A proline, perched in a short loop between helices, lies at the heart of this site on general secretion pathway protein GspK from Ramlibacter. The binder is an antibody Fv. All structures here are modeled, so every effect on binding is computed, not measured.

Target: MKIEVIGHVQNSSIPAGFPVCTELTPSNVGNMSARILAVMSATPQASSSDIRSLIAARFEKRYENLEDFAGKLQFLVGTGHLQEEEGMFAVTEKGASLVTWINSARPQMLERSTSANAGDVPH

Starting design: VH: EVQLEESGGGLVTPGGSLRLSCAASGYTFSSSAMSWVRQTPEKRLEWVAFIERNGSITSYPDTVKGRFTISRDDAKNTLYLQMSSLQSEDTAMYYCTRDHSVNKIYWGRGTTLTVSS VL: QAVVTQESALTTSPGETVTLTCRSSTGEPFWHISVNWVQEKPDHLFTGLIGATDIRNAGVPVRFSGSLIGGKAALTITGAQTEDEAIYFCALWHNFKYVFGGGTKLTVL

A model of the two together, with the target as the first chain:
């Protein structure tokens, strides 16, 4: 638990899908998170499958690994950018503000053509 | 079946106040965001208020901000619109909506507000 | 502020295909994925037809479909019926706000 206490606390206190970023910003947010928040800023509520369908329609990007996608949704709930109740997601003011910030600072993240071979990392 | 029933409309003089109610049934009321939308005599639809689940977010267009307040009582399955400083341009049919998901937005039957001297 | 533009009126005949359009003036990059189509029939009866641009509401006849055409959202009625005579509104939800178009009066003769 010693050296591993810092690493273990980081590893055990923060699940593998929950990186220790203090805040999401346009410079550290990943493409999957940005796309999720963008479509959620445009609909009052949506299920996970609806969100995937909206992303496919808007960004021509299909997220077929359902476990990875579910993990990203829970990550965004954990950071306070989404809220979830009974399988229905909705954007929070924090999430909507981040989308507005992304659109101002890095609008290419929200463009259909920029999503081609770009990696979805780190958040 | 989702049912939304607005009430509380009527005739009010300019500067007056009125509270509209929307009784909801046929779904878990706390599971959805809700809105108030009005249709003017010219048949234009205008959004007037939005409220998130648990009341966590409220929003209004500039035309009514500061005069209208949306609220919800999840224990009574009821949505409210408190209106003050009413003006003639607030004359409309007022509808509540359940804003549940991408293809499941439901409308009530409306209640009439007339602001006239 | 965002302006949503629709045709003010269109006329069609029973059995014809008609397309109504909806265009937003806002710079929002994803406005067209959030389009809702609503039908108003006499006695103030509002019925949601389409959500998220192309997702038909339950119970809505399959002759109603939503799509994107040339940077506009479109509602297409394939094989119009006389009971489809109504006013059709498009609506956008973005960041806790709605914006409605002016509505299209569809006449079926």
């Amino acid at each position: 638990m010693k050296i591993e206490v810092i690493g273990h606390v980081q590893n055990s206190s923060i699940p593998a899908g929950f990186p220790v970023c203090t805040e999401l910003t346009p410079s550290n947010v990943g493409n999957m998170s940005a796309r999720i928040l963008a479509v959620m800023s445009a609909t009052p509520q949506a299920s996970s499958s609806d969100i995937r369908s909206l992303i496919a329609a808007r960004f021509e990007k299909r997220y077929e690994n359902l476990e990875d996608f579910a993990g990203k949704l829970q990550f965004l709930v954990g950071t306070g950018h989404l809220q979830e109740e009974e399988g229905m997601f909705a954007v929070t003011e924090k999430g909507a503000s981040l989308v507005t910030w992304i659109n101002s600072a890095r609008p290419q993240m929200l463009e259909r053509s920029t999503s081609a071979n770009a990696g979805d990392v780190p958040h | 079946e989702v049912q939304l029933e607005e009430s509380g409309g009527g005739l009010v003089t300019p500067g007056g106040s009125l509270r509209l109610s929307c009784a909801a049934s046929g779904y878990t009321f706390s599971s959805s965001a809700m809105s108030w939308v009005r249709q003017t005599p010219e048949k234009r639809l205008e959004w007037v208020a939005f409220i998130e689940r648990n009341g966590s977010i409220t929003s209004y267009p500039d035309t009514v901000k500061g005069r209208f307040t949306i609220s919800r009582d999840d224990a009574k399955n009821t949505l409210y619109l408190q209106m003050s400083s009413l003006q003639s341009e607030d004359t409309a049919m007022y509808y509540c909506t359940r804003d549940h998901s991408v293809n499941k937005i439901y409308w009530g039957r409306g209640t009439t507000l007339t602001v006239s001297s | 502020q965002a302006v949503v533009t629709q045709e003010s009126a269109l006329t069609t005949s029973p059995g014809e295909t008609v397309t109504l359009t909806c265009r937003s003036s806002t710079g929002e990059p994803f406005w067209h994925i959030s389009v809702n189509w609503v039908q108003e029939k006499p006695d103030h009866l509002f019925t949601g037809l389409i959500g998220a641009t192309d997702i038909r509401n339950a119970g809505v006849p399959v002759r109603f479909s939503g799509s994107l055409i040339g940077g506009k959202a479109a509602l297409t009625i394939t094989g119009a019926q006389t009971e489809d005579e109504a006013i059709y509104f498009c609506a956008l939800w973005h960041n806790f706000k709605y914006v409605f178009g002016g509505g299209t009066k569809l006449t079926v003769l």

H: and L: mark the binder's heavy and light chains, each numbered sequentially; residues without a prefix belong to the target. Each trial is compared with the working design, the best so far.

## Trial 1

Is H:H100Y a gain, a loss or neutral for binding?

Prediction: Gain. In CDR-H3, the histidine hydrogen-bonds to Q45 through its backbone. Tyrosine instead packs against Q45 and M88, its larger ring plausibly suiting the greasy methionine. It joins the working design.

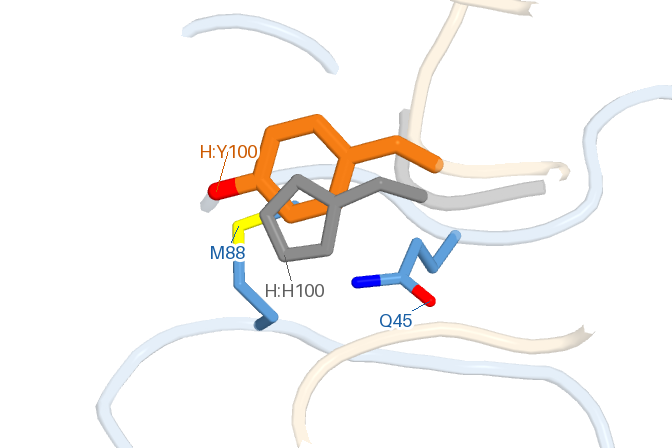
H:H100Y beside Q45 and M88, with the old side chain gray, the new orange and target residues blue. Dashes in these pictures mark polar contacts in a single prediction; the discussion ignores those that don't recur across predictions.

## Trial 2

Would H:D99G/L:S34G/L:F96Y hurt binding?

Prediction: Yes, badly. The original residues rest on P44, A42 and the V91/T92/E93/A96 patch, respectively. Glycines remove side chains and tyrosine adds a polar hydroxyl, but the variant cannot be placed reliably, leaving the cause unresolved.

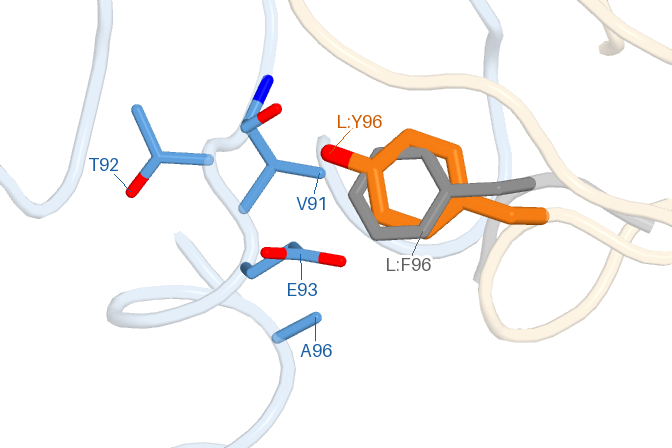
L:F96Y, overlaid on the working design's pose, near V91, T92, E93 and A96.

## Trial 3

What happens to binding with H:I57Y/L:W93Y/L:F96I?

Prediction: It gets much weaker. Beforehand, H:I57 touches T92 and E93, L:W93 covers S41 through P44, and L:F96 lies against V91 and its neighbors. No dependable structure emerges, so the mutations cannot be judged separately.

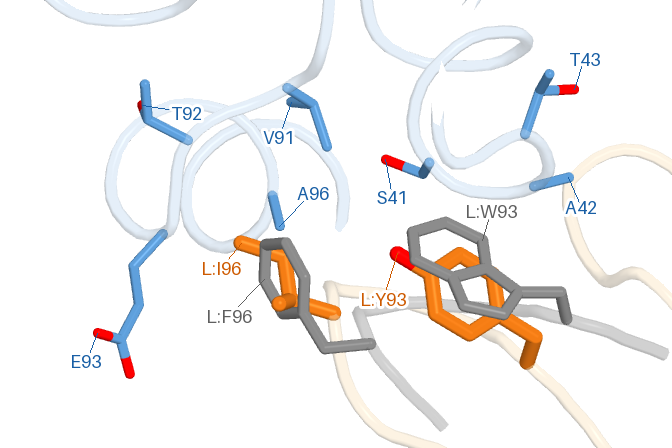
L:W93Y and L:F96I with S41, A42, T43, V91 and A96.

## Trial 4

How would you label L:W93Y alone: gain, loss or neutral?

Prediction: Gain. The smaller CDR-L3 ring gives up S41 but keeps A42, T43 and P44. Although some neighboring packing goes, hydrogen bonds appear from H:S101 to Q45, H:V102 to T43 and L:N95 to S41, suggesting that the loops settle more favorably around tyrosine. It is kept, and trial 3's loss probably involves the other mutations.

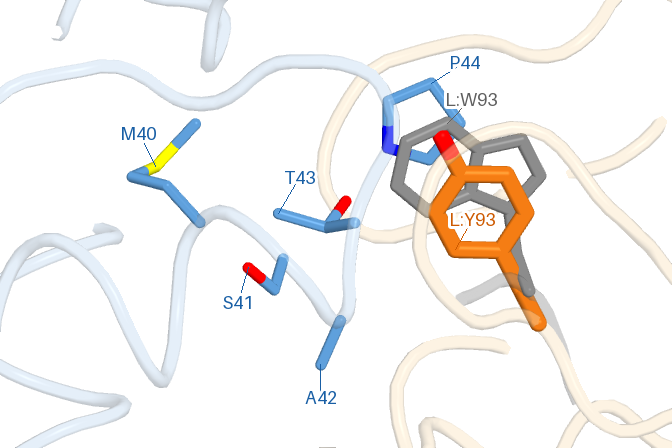
L:W93Y along S41, A42, T43 and P44.

## Trial 5

Would H:F50W/H:E52L/L:S34K weaken the hold on the target?

Prediction: Yes, severely. H:F50 packs on P44, H:E52 grazes the strands around Q83, and L:S34 hydrogen-bonds to the A42 backbone. Tryptophan and lysine might crowd the central loop, but without a trustworthy pose that remains a guess.

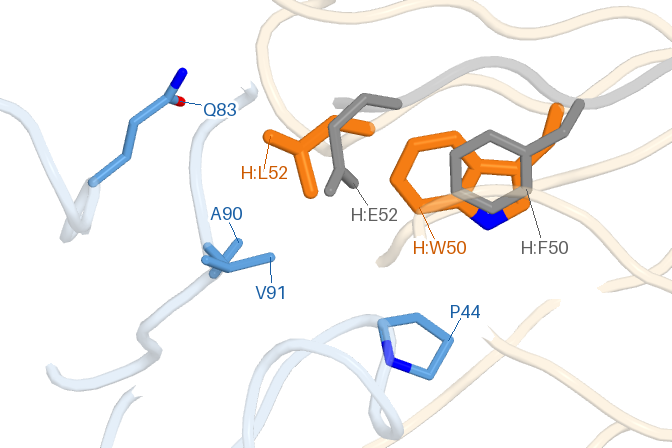
H:E52L and H:F50W near P44, Q83, A90 and V91.

## Trial 6

What does H:N103S do to binding?

Prediction: Very little. Serine retains the CDR-H3 backbone hydrogen bond to T43 and trades asparagine's packing on T43 and P44 for another hydrogen bond to T43. The exchange seems even, and asparagine stays.

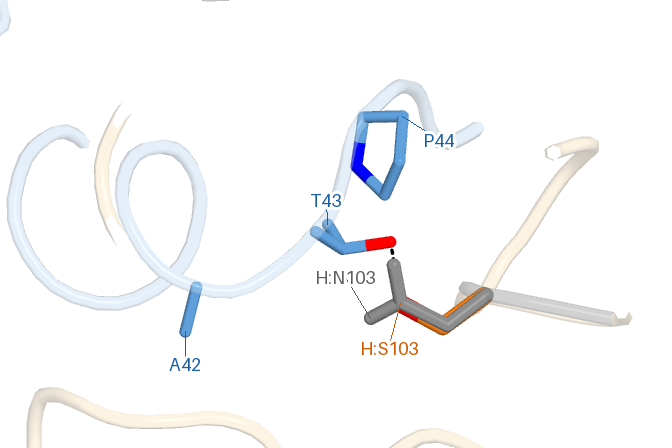
H:N103S beside A42, T43 and P44.

## Trial 7

Gain, loss or neutral: where does H:R53Y/H:N54S/L:F96Q fall?

Prediction: A large loss. In CDR-H2, tyrosine preserves arginine's hydrogen bond to the M88 backbone and adds packing, while position 54 remains peripheral. Glutamine, however, loses L:F96's packing on E93 and A96 and only brushes V91. Replacing that hydrophobic ring is a plausible cause, though it is not isolated.

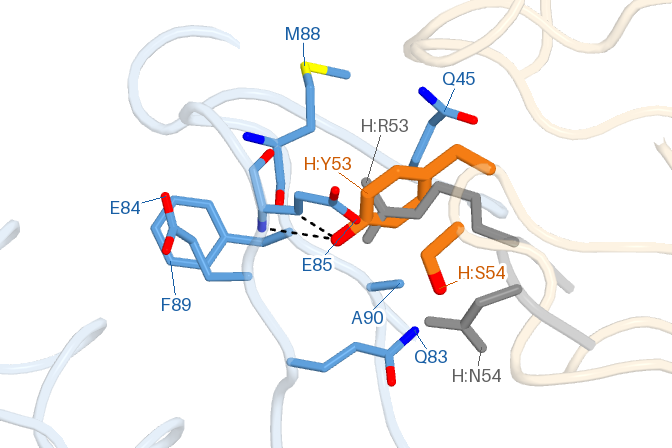
H:R53Y and H:N54S near Q45, Q83, E85, M88 and A90.

## Trial 8

Would H:N54R/L:H32E/L:N95Q harm binding?

Prediction: No, it should help. Positions H:54 and L:32 previously make only glancing contact. Now H:R54 forms a salt bridge with E85 and a hydrogen bond to Q83, while L:E32 pairs with R58. The longer L:Q95 keeps its bonds to S41 and also reaches the A96 backbone. Complementary charge and extra reach may both contribute, and all three mutations carry forward.

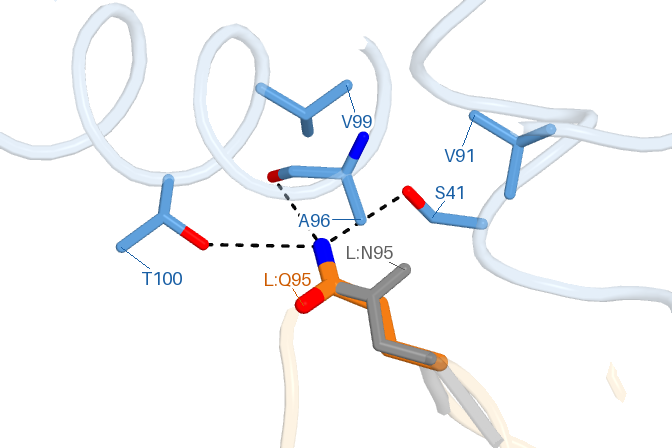
L:N95Q among S41, V91, A96, V99 and T100.

## Trial 9

What happens to binding if we go with H:F50L/H:R54V/H:I57L?

Prediction: It weakens sharply. H:L50 loses P44, while H:L57 still packs on E93. Short, uncharged H:V54 gives up the bonds to Q83 and E85, a likely cost. The binder also shifts, pulling CDR-L1 off A38 and V39.

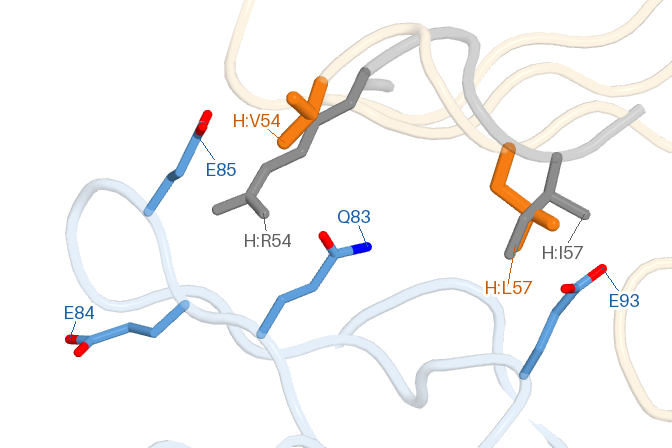
H:R54V and H:I57L with Q83, E84, E85 and E93.

## Trial 10

Does H:D99Q/H:V102I/L:H94Y count as a gain, a loss or neutral?

Prediction: Gain. H:Q99 stays on P44 without aspartate's charge. H:I102 trades a backbone hydrogen bond to T43 for broader packing, adding T43 and A46 to D50 and L54. L:Y94 leans on S41, which histidine only skimmed. Fuller surface coverage may explain the result, and the set is adopted together.

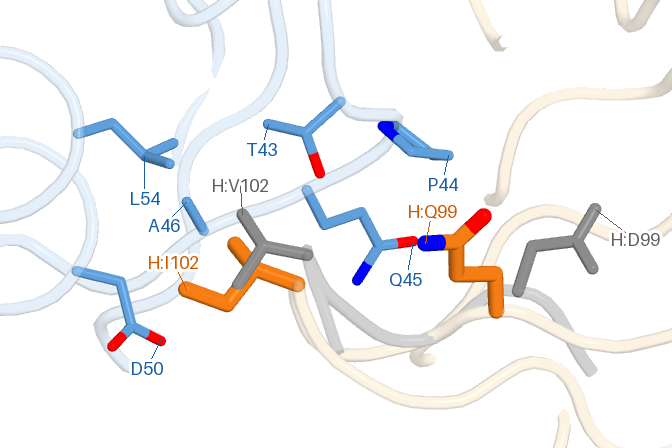
H:V102I and H:D99Q around T43, P44, A46, D50 and L54.

## Trial 11

Would H:R53D/H:Y100E/L:F30Q hurt how the binder sticks?

Prediction: Yes, greatly. H:D53 still bonds to Q83 but loses the M88 backbone and puts negative charge near E85. H:E100 barely reaches M88, and L:Q30 abandons phenylalanine's contacts with A38, R58, V99 and L110. The pose moves, plausibly through both repulsion and lost hydrophobic packing.

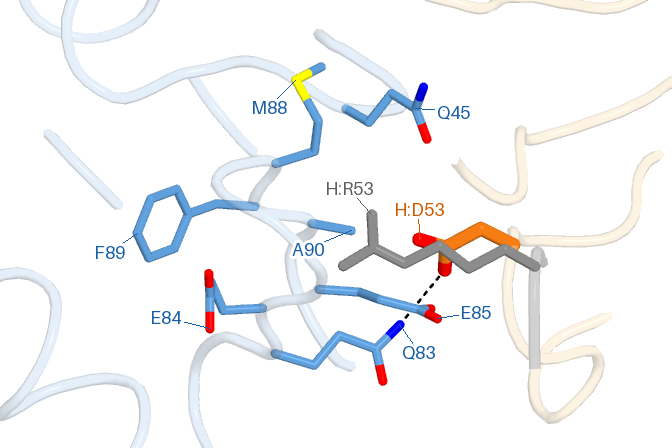
H:R53D near Q45, Q83, E85 and M88.

## Trial 12

What becomes of binding with L:Y98K?

Prediction: It is roughly unchanged. This CDR-L3 tyrosine only grazes P44, and lysine makes no lasting contact. Small gains and losses elsewhere appear to cancel, so tyrosine remains.

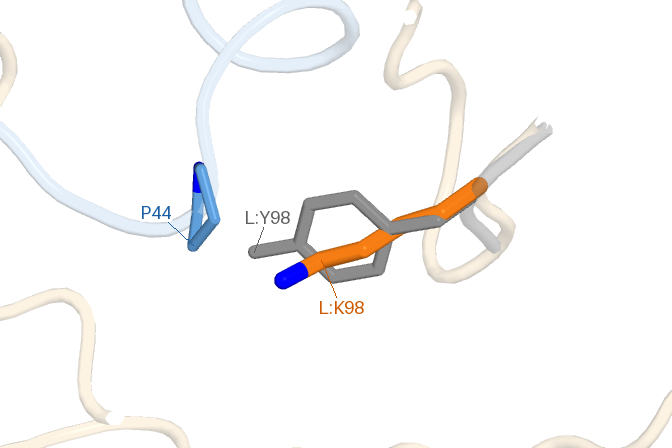
L:Y98K near P44.

## Trial 13

Would you call L:F96L a gain, a loss or neutral?

Prediction: A large loss. Phenylalanine packs against V91, E93 and A96; with leucine, no convincing complex forms. Since this mutation stands alone, hydrophobicity appears insufficient here, and the ring's size or flat shape probably matters.

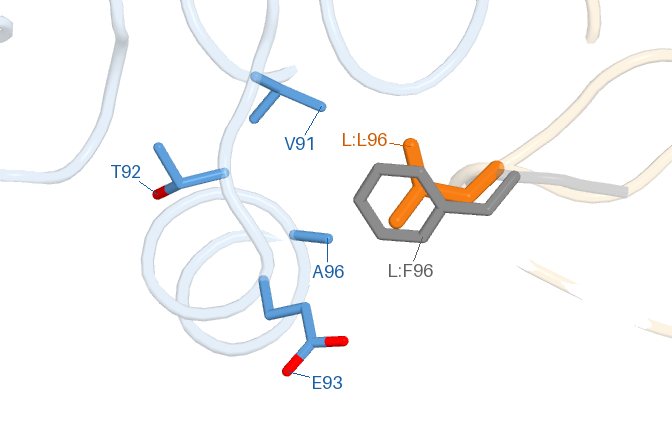
L:F96L facing V91, T92, E93 and A96.

## Trial 14

Would H:Y100Q/L:F30L/L:Y93M set binding back?

Prediction: Yes, a long way. H:Q100 loses M88. L:L30 keeps A38 and R58 but falls short of V99 and L110, and L:M93 holds A42 through P44 but releases S41. Each lost ring means less packing, though their shares of the cost are unknown.

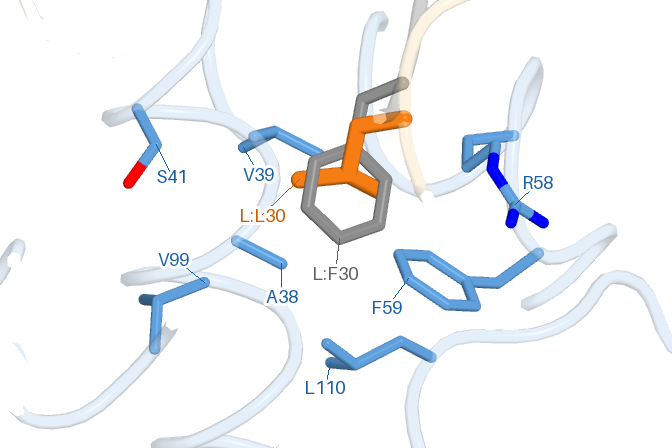
L:F30L amid A38, R58, V99 and L110.

## Trial 15

How does binding respond to H:S101L/L:F30Y/L:F96D?

Prediction: It falls steeply. H:S101 is marginal, near Q45, whereas both phenylalanines cover largely hydrophobic surfaces. Aspartate near V91 and acidic E93 looks unsuitable, but the variant has no reliable placement, so the other mutations cannot be cleared.

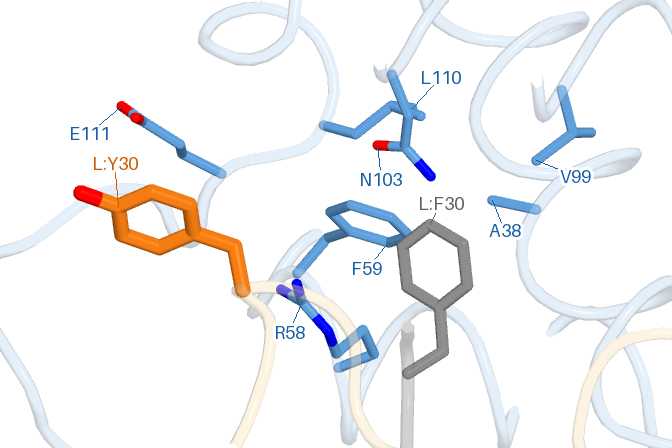
L:F30Y, overlaid on the working design's pose, near A38, R58, V99 and L110.

## What this target wants

The best design comes from trial 10 and carries H:N54R/H:D99Q/H:H100Y/H:V102I and L:H32E/L:W93Y/L:H94Y/L:N95Q. Its interface is confidently modeled, and its predicted binding is far better than the starting design's.

Final design: VH: EVQLEESGGGLVTPGGSLRLSCAASGYTFSSSAMSWVRQTPEKRLEWVAFIERRGSITSYPDTVKGRFTISRDDAKNTLYLQMSSLQSEDTAMYYCTRQYSINKIYWGRGTTLTVSS VL: QAVVTQESALTTSPGETVTLTCRSSTGEPFWEISVNWVQEKPDHLFTGLIGATDIRNAGVPVRFSGSLIGGKAALTITGAQTEDEAIYFCALYYQFKYVFGGGTKLTVL

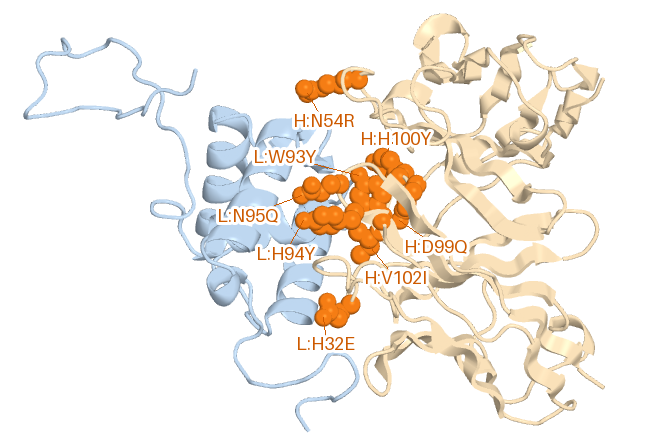
The whole final complex, with the target pale blue, the binder pale orange and side chains that differ from the start as orange spheres.

The predictions favor close coverage of the stretch from S41 to A46, with tyrosine at L:93 over tryptophan. Supporting it are L:Y94 and L:Q95 at S41, H:Q99 at P44, and H:I102 extending to L54, though these arrived in groups. Small L:S34 sits against A42, and the backbones of H:S31 and H:A33 hold Q45.

Around that center, they favor aromatic rings on hydrophobic patches: tyrosine at H:100 against M88, phenylalanine at L:96 against V91 and A96, and phenylalanine at L:30 against A38, V99 and L110. Single mutations support the first two, while the evidence for L:30 comes only from combinations.

At the edges, the favored design matches charge, with arginines at H:53 and H:54 facing Q83 and E85, and glutamate at L:32 facing R58. H:103 and L:98 tolerate the substitutions tried. The predictions argue against placing an acid beside E85, stripping away the packed rings, and especially replacing L:F96, since every variant that does so is expected to bind far worse.